The target is TrmO, a tRNA methyltransferase from Enterococcus: MEIKEIGKVKQTDAGVYLELLPEYQDGLIGLDDFSHLYVLYWFHHLDIPELRGTTVSKPYTNGPEELGTFATRGPVRPNPIALSAAKITSIQGNKVYLEYQDAEDNSPILDIKPYTASSDVLETFQGPEWCAHWPQSFERSGNFDWGAEFNFSE

The starting design is an 86-residue minibinder: SEAELARKLKIALISTARMQNERTKFAGLQWVGNFLDKHLSRRIAIRAALNAARTLKRNGVREGHEDFIDFIERSYGDEVDLEEYR

This is the structural model for those sequences.
């Protein structure tokens, strides 16, 4: 199985954008009609064989003693893929400008998908009690003390 | 080798500390720190973390450096003198 890098995340003084390789630019046709997208990018500095073997840990202070990697969104996992939502501000040629993106500059992009109600909006859902106090929307996550949530003692 | 792994993990710590999103940054620091504790001798793990802190300070990564010092203090605070790294 092969995954192709389609571009790079760019963090510049003028803004943040996804820069696609020229052969994938036509894949952006029609994307500018959406307000938001998901970007899948690679945590390339965490692509270390020893880290990629991690399947169980205790990442959250208030979480269970053992939590499987797939019950987390952490970057240390068998395939260090990040999934991040972002607001599109404009598209120019092979560049997709974003309001915000958490990826490090030059992070490899694996894929882009439009945010759609039919796929991404769940009218109801439930999660475990230990994270019930987490922000209830993407927009509210920036005002939360994430440093306190992670278990650094173990 | 243990030295090669420590070098790679130092780079991973530096990259993680530069992330803008606090959720992702602290997740990465916790996970890499936990791996250091499980797979390196304690002395080598601390040395890698301190070398990362020195690099962040030298490169002027102020907010990332401060968050990284908090990480070291939570993880190794009783075993290191952090004053020269602040």
């Amino acid at each position: 199985m092969e995954i192709k890098e389609i571009g790079k995340v760019k963090q510049t003084d003028a803004g943040v954008y996804l820069e696609l390789l020229p052969e994938y630019q036509d894949g952006l046709i029609g994307l500018d009609d959406f307000s938001h997208l998901y970007v899948l990018y690679w945590f390339h500095h965490l692509d270390i064989p020893e880290l990629r073997g991690t399947t169980v840990s205790k990442p959250y202070t208030n979480g269970p003693e053992e939590l499987g990697t797939f019950a987390t969104r952490g970057p240390v996992r068998p395939n260090p893929i990040a999934l991040s939502a972002a607001k599109i501000t404009s598209i120019q040629g092979n560049k997709v400008y974003l309001e915000y993106q958490d990826a490090e500059d030059n992070s490899p992009i694996l894929d882009i998908k439009p945010y759609t109600a039919s796929s991404d909006v769940l009218e109801t859902f439930q999660g475990p009690e230990w994270c019930a106090h987490w922000p209830q929307s993407f927009e509210r996550s920036g005002n939360f003390d994430w440093g306190a949530e992670f278990n650094f003692s173990e | 080798s243990e030295a090669e792994l420590a070098r790679k993990l130092k780079i991973a710590l530096i990259s993680t500390a530069r992330m803008q999103n606090e959720r992702t940054k602290f997740a990465g620091l916790q996970w890499v720190g936990n791996f250091l504790d499980k797979h390196l001798s304690r002395r080598i793990a601390i040395r890698a973390a301190l070398n990362a802190a020195r690099t962040l300070k030298r490169n002027g990564v102020r907010e990332g450096h401060e968050d990284f010092i908090d990480f070291i203090e939570r993880s190794y605070g009783d075993e290191v003198d952090l004053e020269e790294y602040r």

The site on the target is made mostly of loops. It includes a stretch from Phe43 to Leu51, a loop around Val76, the acidic Asp102 and Glu104, and a C-terminal segment containing Trp146, Phe150 and Phe152. All structures and binding effects here are computed, not measured. Every mutation is made in the binder, on the best design so far, called the current lead.

Trial 1. The starting design has no reliable pose, so the contacts of its Ala12 (helix 1) and Arg74 (helix 4) are unknown. Do A12N and R74I together improve, impair or maintain binding?

Prediction: They likely impair it. The variant cannot be placed reliably either, so contacts offer no explanation, and neither mutation can be singled out.

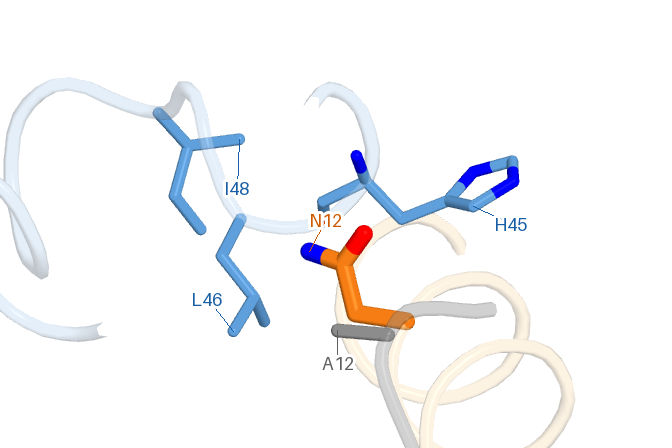
A12N near target His45, Leu46 and Ile48, with the old side chain gray, the new one orange and target residues blue. Dashes in these pictures mark polar contacts in a single prediction; a bond that most other predictions lack is treated as absent in the text.

Trial 2. Binder Glu22, in helix 2, also has no assignable partners. Would E22Y, exchanging an acid for an aromatic ring, help or hurt the interaction?

Prediction: It hurts. The pose remains uncertain, leaving the cause unclear, and the starting design stays.

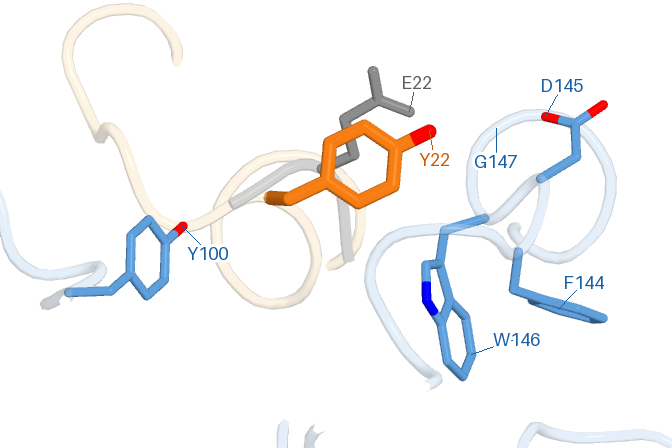
E22Y near target Tyr100, Phe144 and Trp146.

Trial 3. F35V shrinks a hydrophobic side chain in helix 2 whose contacts are likewise unknown. Where does this variant land relative to the current lead?

Prediction: Far above it. The binder now takes a well-defined pose, with Val35 against target Glu50, Leu51 and Thr54. Valine probably fits a space too tight for a phenyl ring. F35V is carried forward.

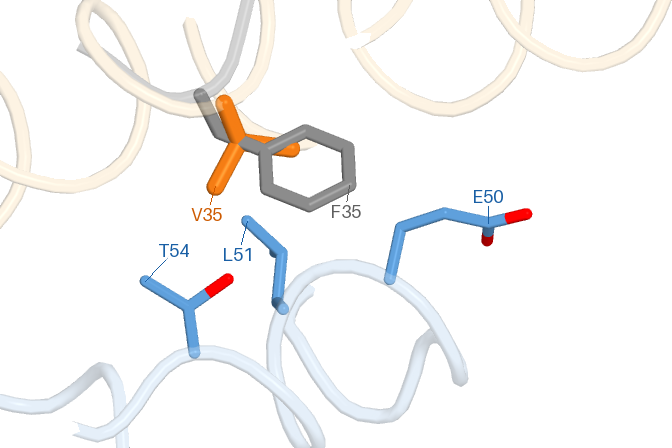
F35V with target Glu50, Leu51 and Thr54.

Trial 4. Binder Phe26, in helix 2, nestles among target Trp146, Gly147, Phe150 and Phe152. Is F26N likely to strengthen binding?

Prediction: No, it probably weakens it greatly. The model can no longer place the binder with confidence. A small polar amide seems a poor substitute for a ring surrounded by other rings.

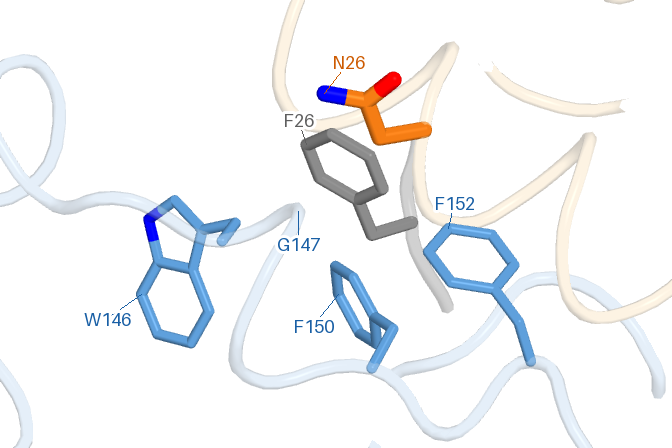
F26N with target Trp146, Gly147, Phe150 and Phe152.

Trial 5. Binder Trp31, in helix 2, lies across target Thr54 through Ser57, Pro59, Thr69 and Val76. Binder Leu82, in a loop, has no consistent target partner. Does combining W31Q with L82F sacrifice binding strength?

Prediction: No, strength is roughly preserved. Gln31 meets target Gly74 and Val76 and hydrogen-bonds to the Val76 backbone, while Phe82 finds no lasting contact. Binder Ala12 and Gln30 lose interactions, so gains and losses may cancel. The pair is not adopted.

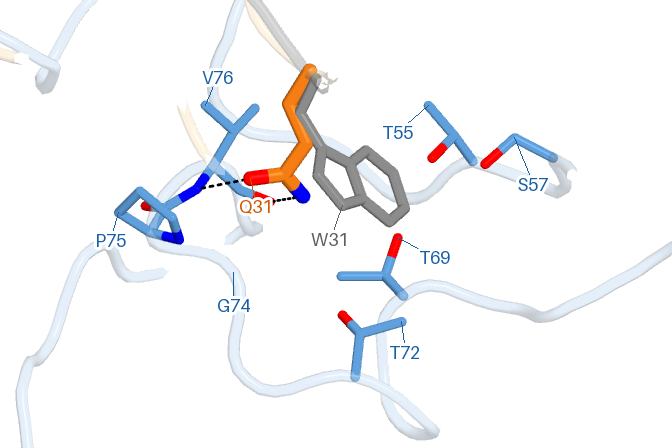
W31Q with target Ser57, Gly74 and Val76.

Trial 6. The current lead still has Trp31 against target Thr54 through Ser57 and their neighbors. Does W31Q alone improve, impair or maintain binding?

Prediction: It likely improves it. Gln31 again touches target Gly74 and Val76 and bonds to the Val76 backbone. A well-placed amide may suit this loop better than a bulky indole, even though binder Ala12, Ser15 and Gln30 give up contacts. The comparison suggests that L82F offsets the benefit, for reasons that are unclear. W31Q is carried forward.

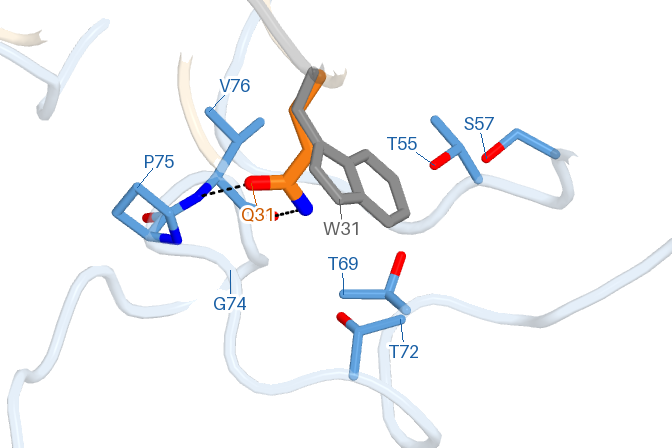
W31Q with target Thr55, Thr69, Gly74 and Val76.

Trial 7. Binder Leu5 (helix 1) rests on target Glu50, and binder Leu29 (helix 2) only grazes target Phe152. Would L5H with L29H help or hurt?

Prediction: It hurts badly, and no dependable pose remains. The more polar histidines may disturb the interface or the packing of the binder's own helices, but their effects cannot be separated.

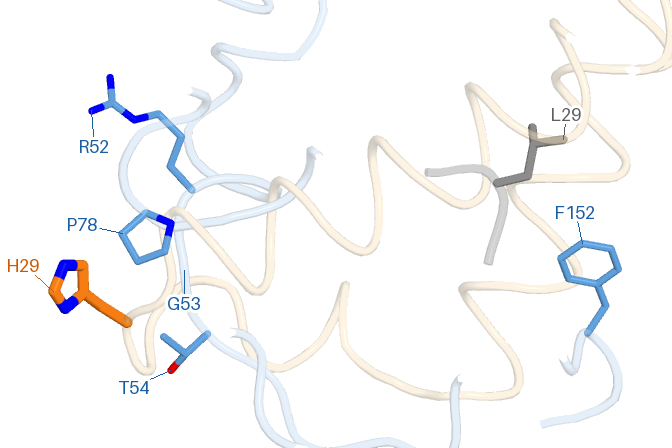
L29H overlaid on the earlier design's pose, with target Thr54, Pro78 and Phe152.

Trial 8. Binder Leu9, in helix 1, leans on target Leu51. Where does the L9F variant land relative to the current lead?

Prediction: On par. Phe9 keeps the same partner, while binder His39 gains contact with target Glu50 and binder Lys8 leaves target Ile48. Either hydrophobic side chain seems adequate, and Leu9 stays.

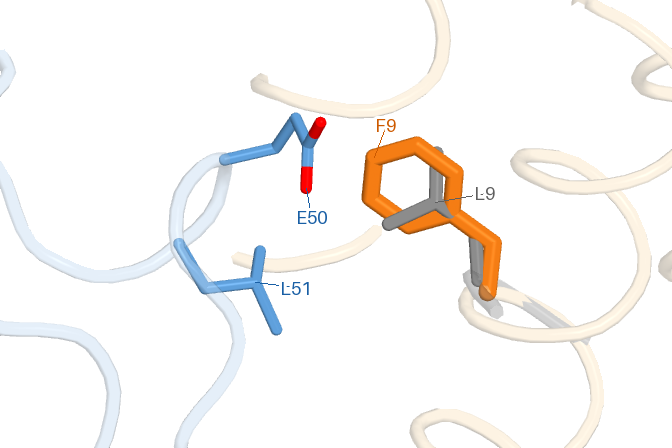
L9F beside target Glu50 and Leu51.

Trial 9. Binder Val35 now sits against target Leu51. Is V35N, which adds polarity at a similar size, likely to strengthen binding?

Prediction: No, it probably weakens it. Asn35 still touches target Leu51 and adds a hydrogen bond to Thr54, while contacts shift elsewhere. That bond may not repay the cost of stripping water from an amide beside a leucine.

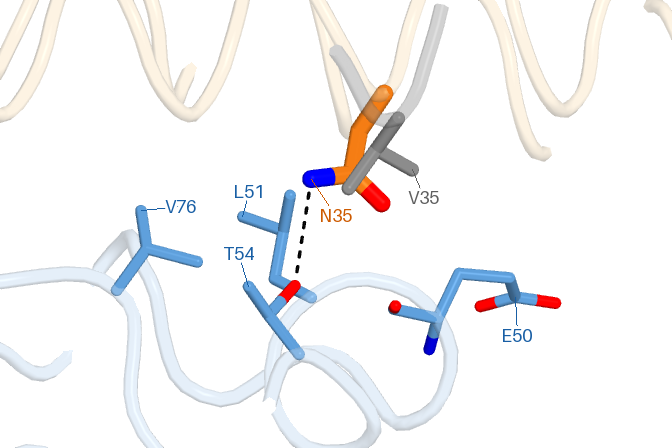
V35N with target Glu50, Leu51, Thr54 and Val76.

Trial 10. Binder Glu22 lies along target Trp146. Does the charge reversal E22R sacrifice binding strength?

Prediction: No, strength is preserved. Arg22 lies on the same ring, suggesting that this contact depends more on the side chain's carbon stem than on its charge. Glu22 stays.

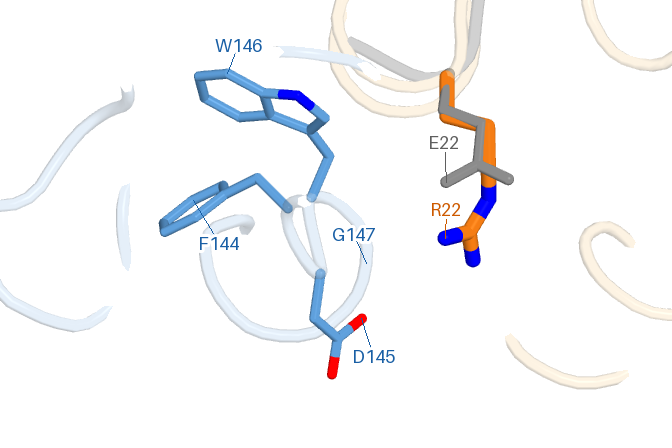
E22R near target Phe144, Asp145 and Trp146.

Trial 11. Binder Lys8, in helix 1, touches target Ile48, and binder Phe26 occupies the cluster of target Trp146, Phe150 and Phe152. Do K8E and F26S together improve, impair or maintain binding?

Prediction: They likely impair it severely, and the binder's placement becomes uncertain. Given F26N, losing the ring could be enough to explain this, though K8E may contribute.

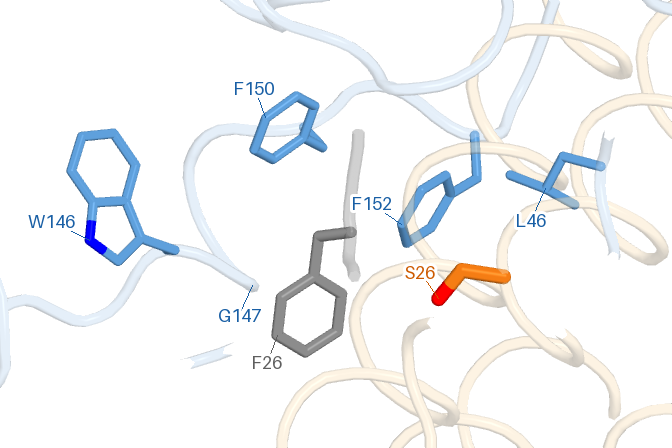
F26S overlaid on the earlier design's pose, with target Trp146, Phe150 and Phe152.

Trial 12. Binder Asn21, in the loop before helix 2, sits against target Asp102 and hydrogen-bonds to it. Would N21Y help or hurt?

Prediction: It hurts a great deal, leaving no trustworthy pose. Tyrosine is probably too long and bulky to reproduce the close polar contact of asparagine.

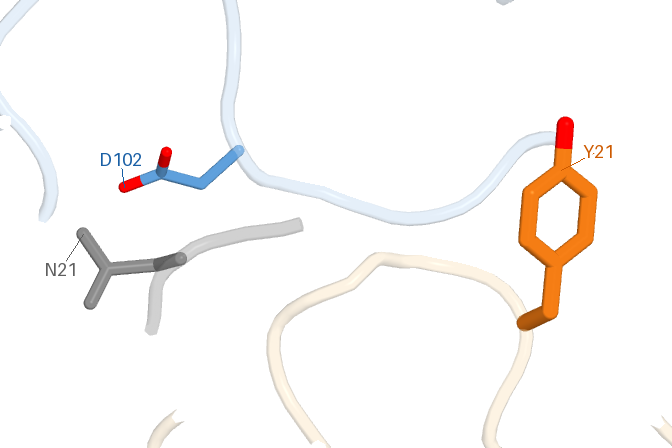
N21Y overlaid on the earlier design's pose, beside target Asp102.

Trial 13. In the same binder loop, Gln20 hydrogen-bonds to the backbone of target Gln101 and Asp102. Where does the Q20R variant land relative to the current lead?

Prediction: About level. Arg20 trades those bonds for packing against target Gln11 and Asp102, apparently an even exchange. Gln20 stays.

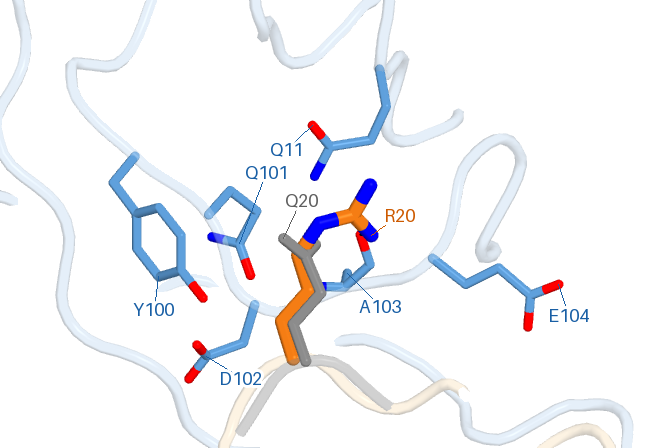
Q20R with target Gln11, Gln101 and Asp102.

Trial 14. Binder Phe26 contacts target Trp146, Gly147, Phe150 and Phe152. Is F26K, which offers a long carbon chain with a charged tip, likely to strengthen binding?

Prediction: No, it probably weakens it sharply. Lys26 reaches target Phe150 and Phe152 but loses Trp146 and Gly147, and binder Gln20 and Gln30 lose hydrogen bonds. Although cations can pair with aromatic rings, lysine seems unable to fill this space as phenylalanine does.

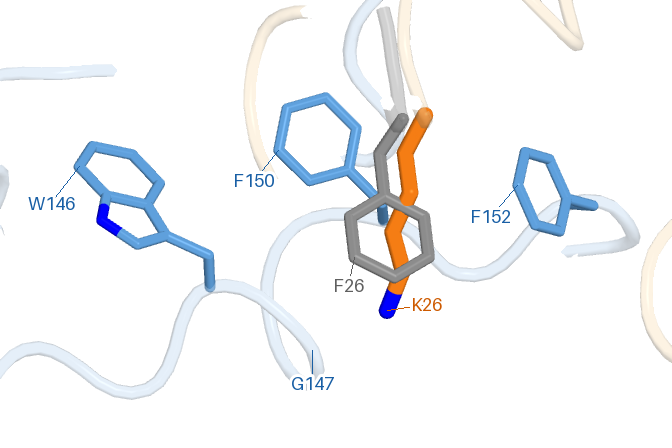
F26K with target Trp146, Gly147, Phe150 and Phe152.

Trial 15. Binder Ala12 makes only glancing contact with target His45, Leu46, Ile48 and Leu51. Does A12W sacrifice binding strength?

Prediction: Yes, much of it, and the pose is no longer well defined. Light contact need not mean spare room: the indole probably crowds the target and pushes helix 1 away.

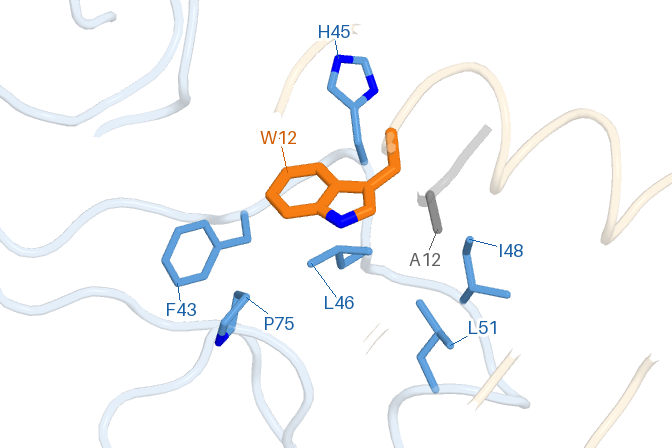
A12W with target His45, Leu46, Ile48 and Leu51.

Trial 16. In helix 2, binder Ala27 touches target Phe150, while binder Gln31 meets target Gly74 and bonds to the Val76 backbone. Do A27L and Q31Y together improve, impair or maintain binding?

Prediction: They likely impair it. Leu27 additionally reaches target Pro59, Tyr60, Thr72 and Gly74. Tyr31 touches target Pro59 and Val76 and bonds to Ser57, but the backbone bond is gone, as are hydrogen bonds from binder Gln30 and Arg74. Added bulk may displace better interactions, though neither mutation is tested alone.

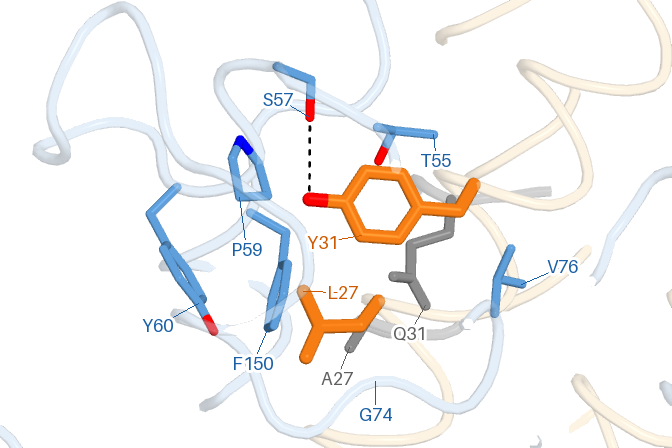
A27L and Q31Y with target Ser57, Pro59, Tyr60, Val76 and Phe150.

Trial 17. Binder Val32 (helix 2) just brushes target Leu51 and Val76, and binder Ser75 (helix 4) hydrogen-bonds to the backbone of target Phe152. Would V32I with S75R help or hurt?

Prediction: It helps. Ile32 settles against target Val76, and Arg75 keeps the backbone bond while also lying against target Phe152. Binder Gln30 gains a bond to the backbone of target Glu154. Both mutations seem to extend existing contacts, and either or both could be responsible. The pair is carried forward.

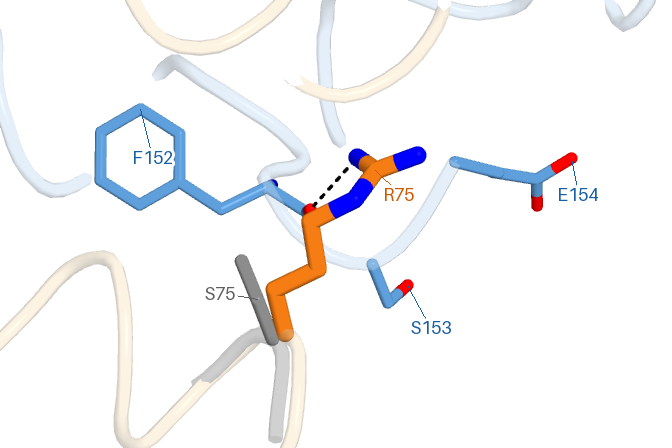
S75R with target Phe152, Ser153 and Glu154.

Trial 18. Binder Arg18 (helix 1) scarcely reaches target Glu104, and binder Arg23 (helix 2) rests on target Trp134 and Trp146. Where does the variant with R18K and R23H land relative to the current lead?

Prediction: On par. Lys18 forms a salt bridge with target Glu104. His23 keeps both tryptophans, adds target Phe150 and hydrogen-bonds to Tyr60. Weakened contacts elsewhere, such as binder Thr24 leaving target Phe43, may balance these gains. Both arginines stay.

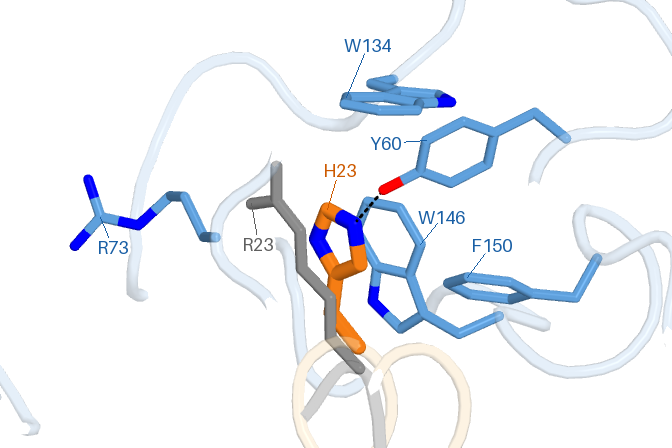
R23H with target Tyr60, Trp134, Trp146 and Phe150.

Trial 19. Binder Phe26 sits in the target's aromatic cluster, and binder Arg75 both touches and hydrogen-bonds to target Phe152. Is F26M with R75N likely to strengthen binding?

Prediction: No, it probably weakens it greatly. Met26 keeps the same neighbors, while Asn75 touches target Phe152 without the backbone bond. Binder Gln30 and Ile32 also lose interactions. A flexible methionine may pack less well than a flat ring, but the lost hydrogen bonds could matter as much.

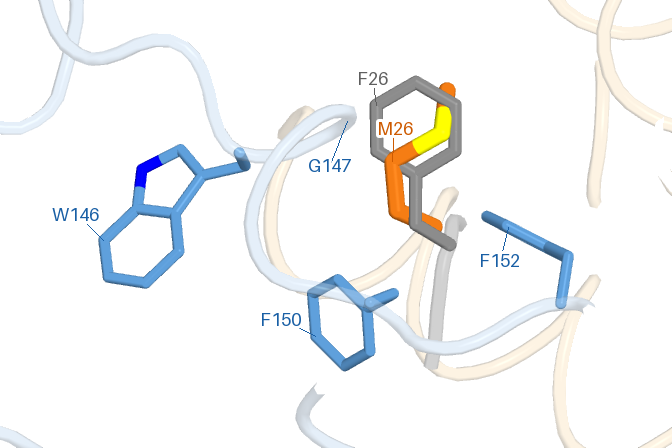
F26M with target Trp146, Gly147, Phe150 and Phe152.

The best design overall comes from trial 17. It carries W31Q, V32I, F35V and S75R, has a confidently modelled interface, and is predicted to bind far better than the start.

Its sequence is: SEAELARKLKIALISTARMQNERTKFAGLQQIGNVLDKHLSRRIAIRAALNAARTLKRNGVREGHEDFIDFIERRYGDEVDLEEYR

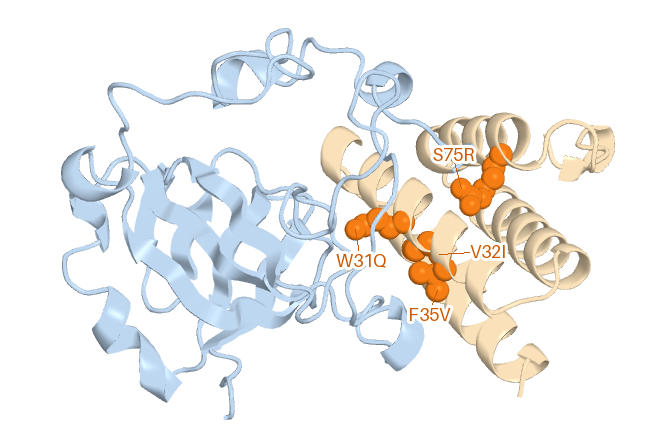
The final complex, with the target pale blue, the binder pale orange and side chains that differ from the start as orange spheres.

Against this target, the predictions favor an interface built around binder helix 2. They favor phenylalanine at position 26, set among target Trp146, Phe150 and Phe152. Asparagine or lysine there is very costly, as are the paired mutations that include serine or methionine. Farther along, they favor glutamine at 31 to bond with the backbone of target Val76, and a compact hydrophobic valine at 35 against target Leu51. Isoleucine at 32 and arginine at 75 are favored as a pair, engaging target Val76 and Phe152 respectively.

Around this core, the predictions favor a small residue at binder position 12, a short hydrogen-bonding asparagine at 21 facing target Asp102, and leucines over a pair of histidines at 5 and 29. Positions 9, 20 and 22, and 18 and 23 together, tolerate the substitutions tried. The main things to avoid are large rings at 12, 21 and 35, a polar amide at 35, and added bulk at 27 and 31 together, where touching more of the target still gives weaker predicted binding.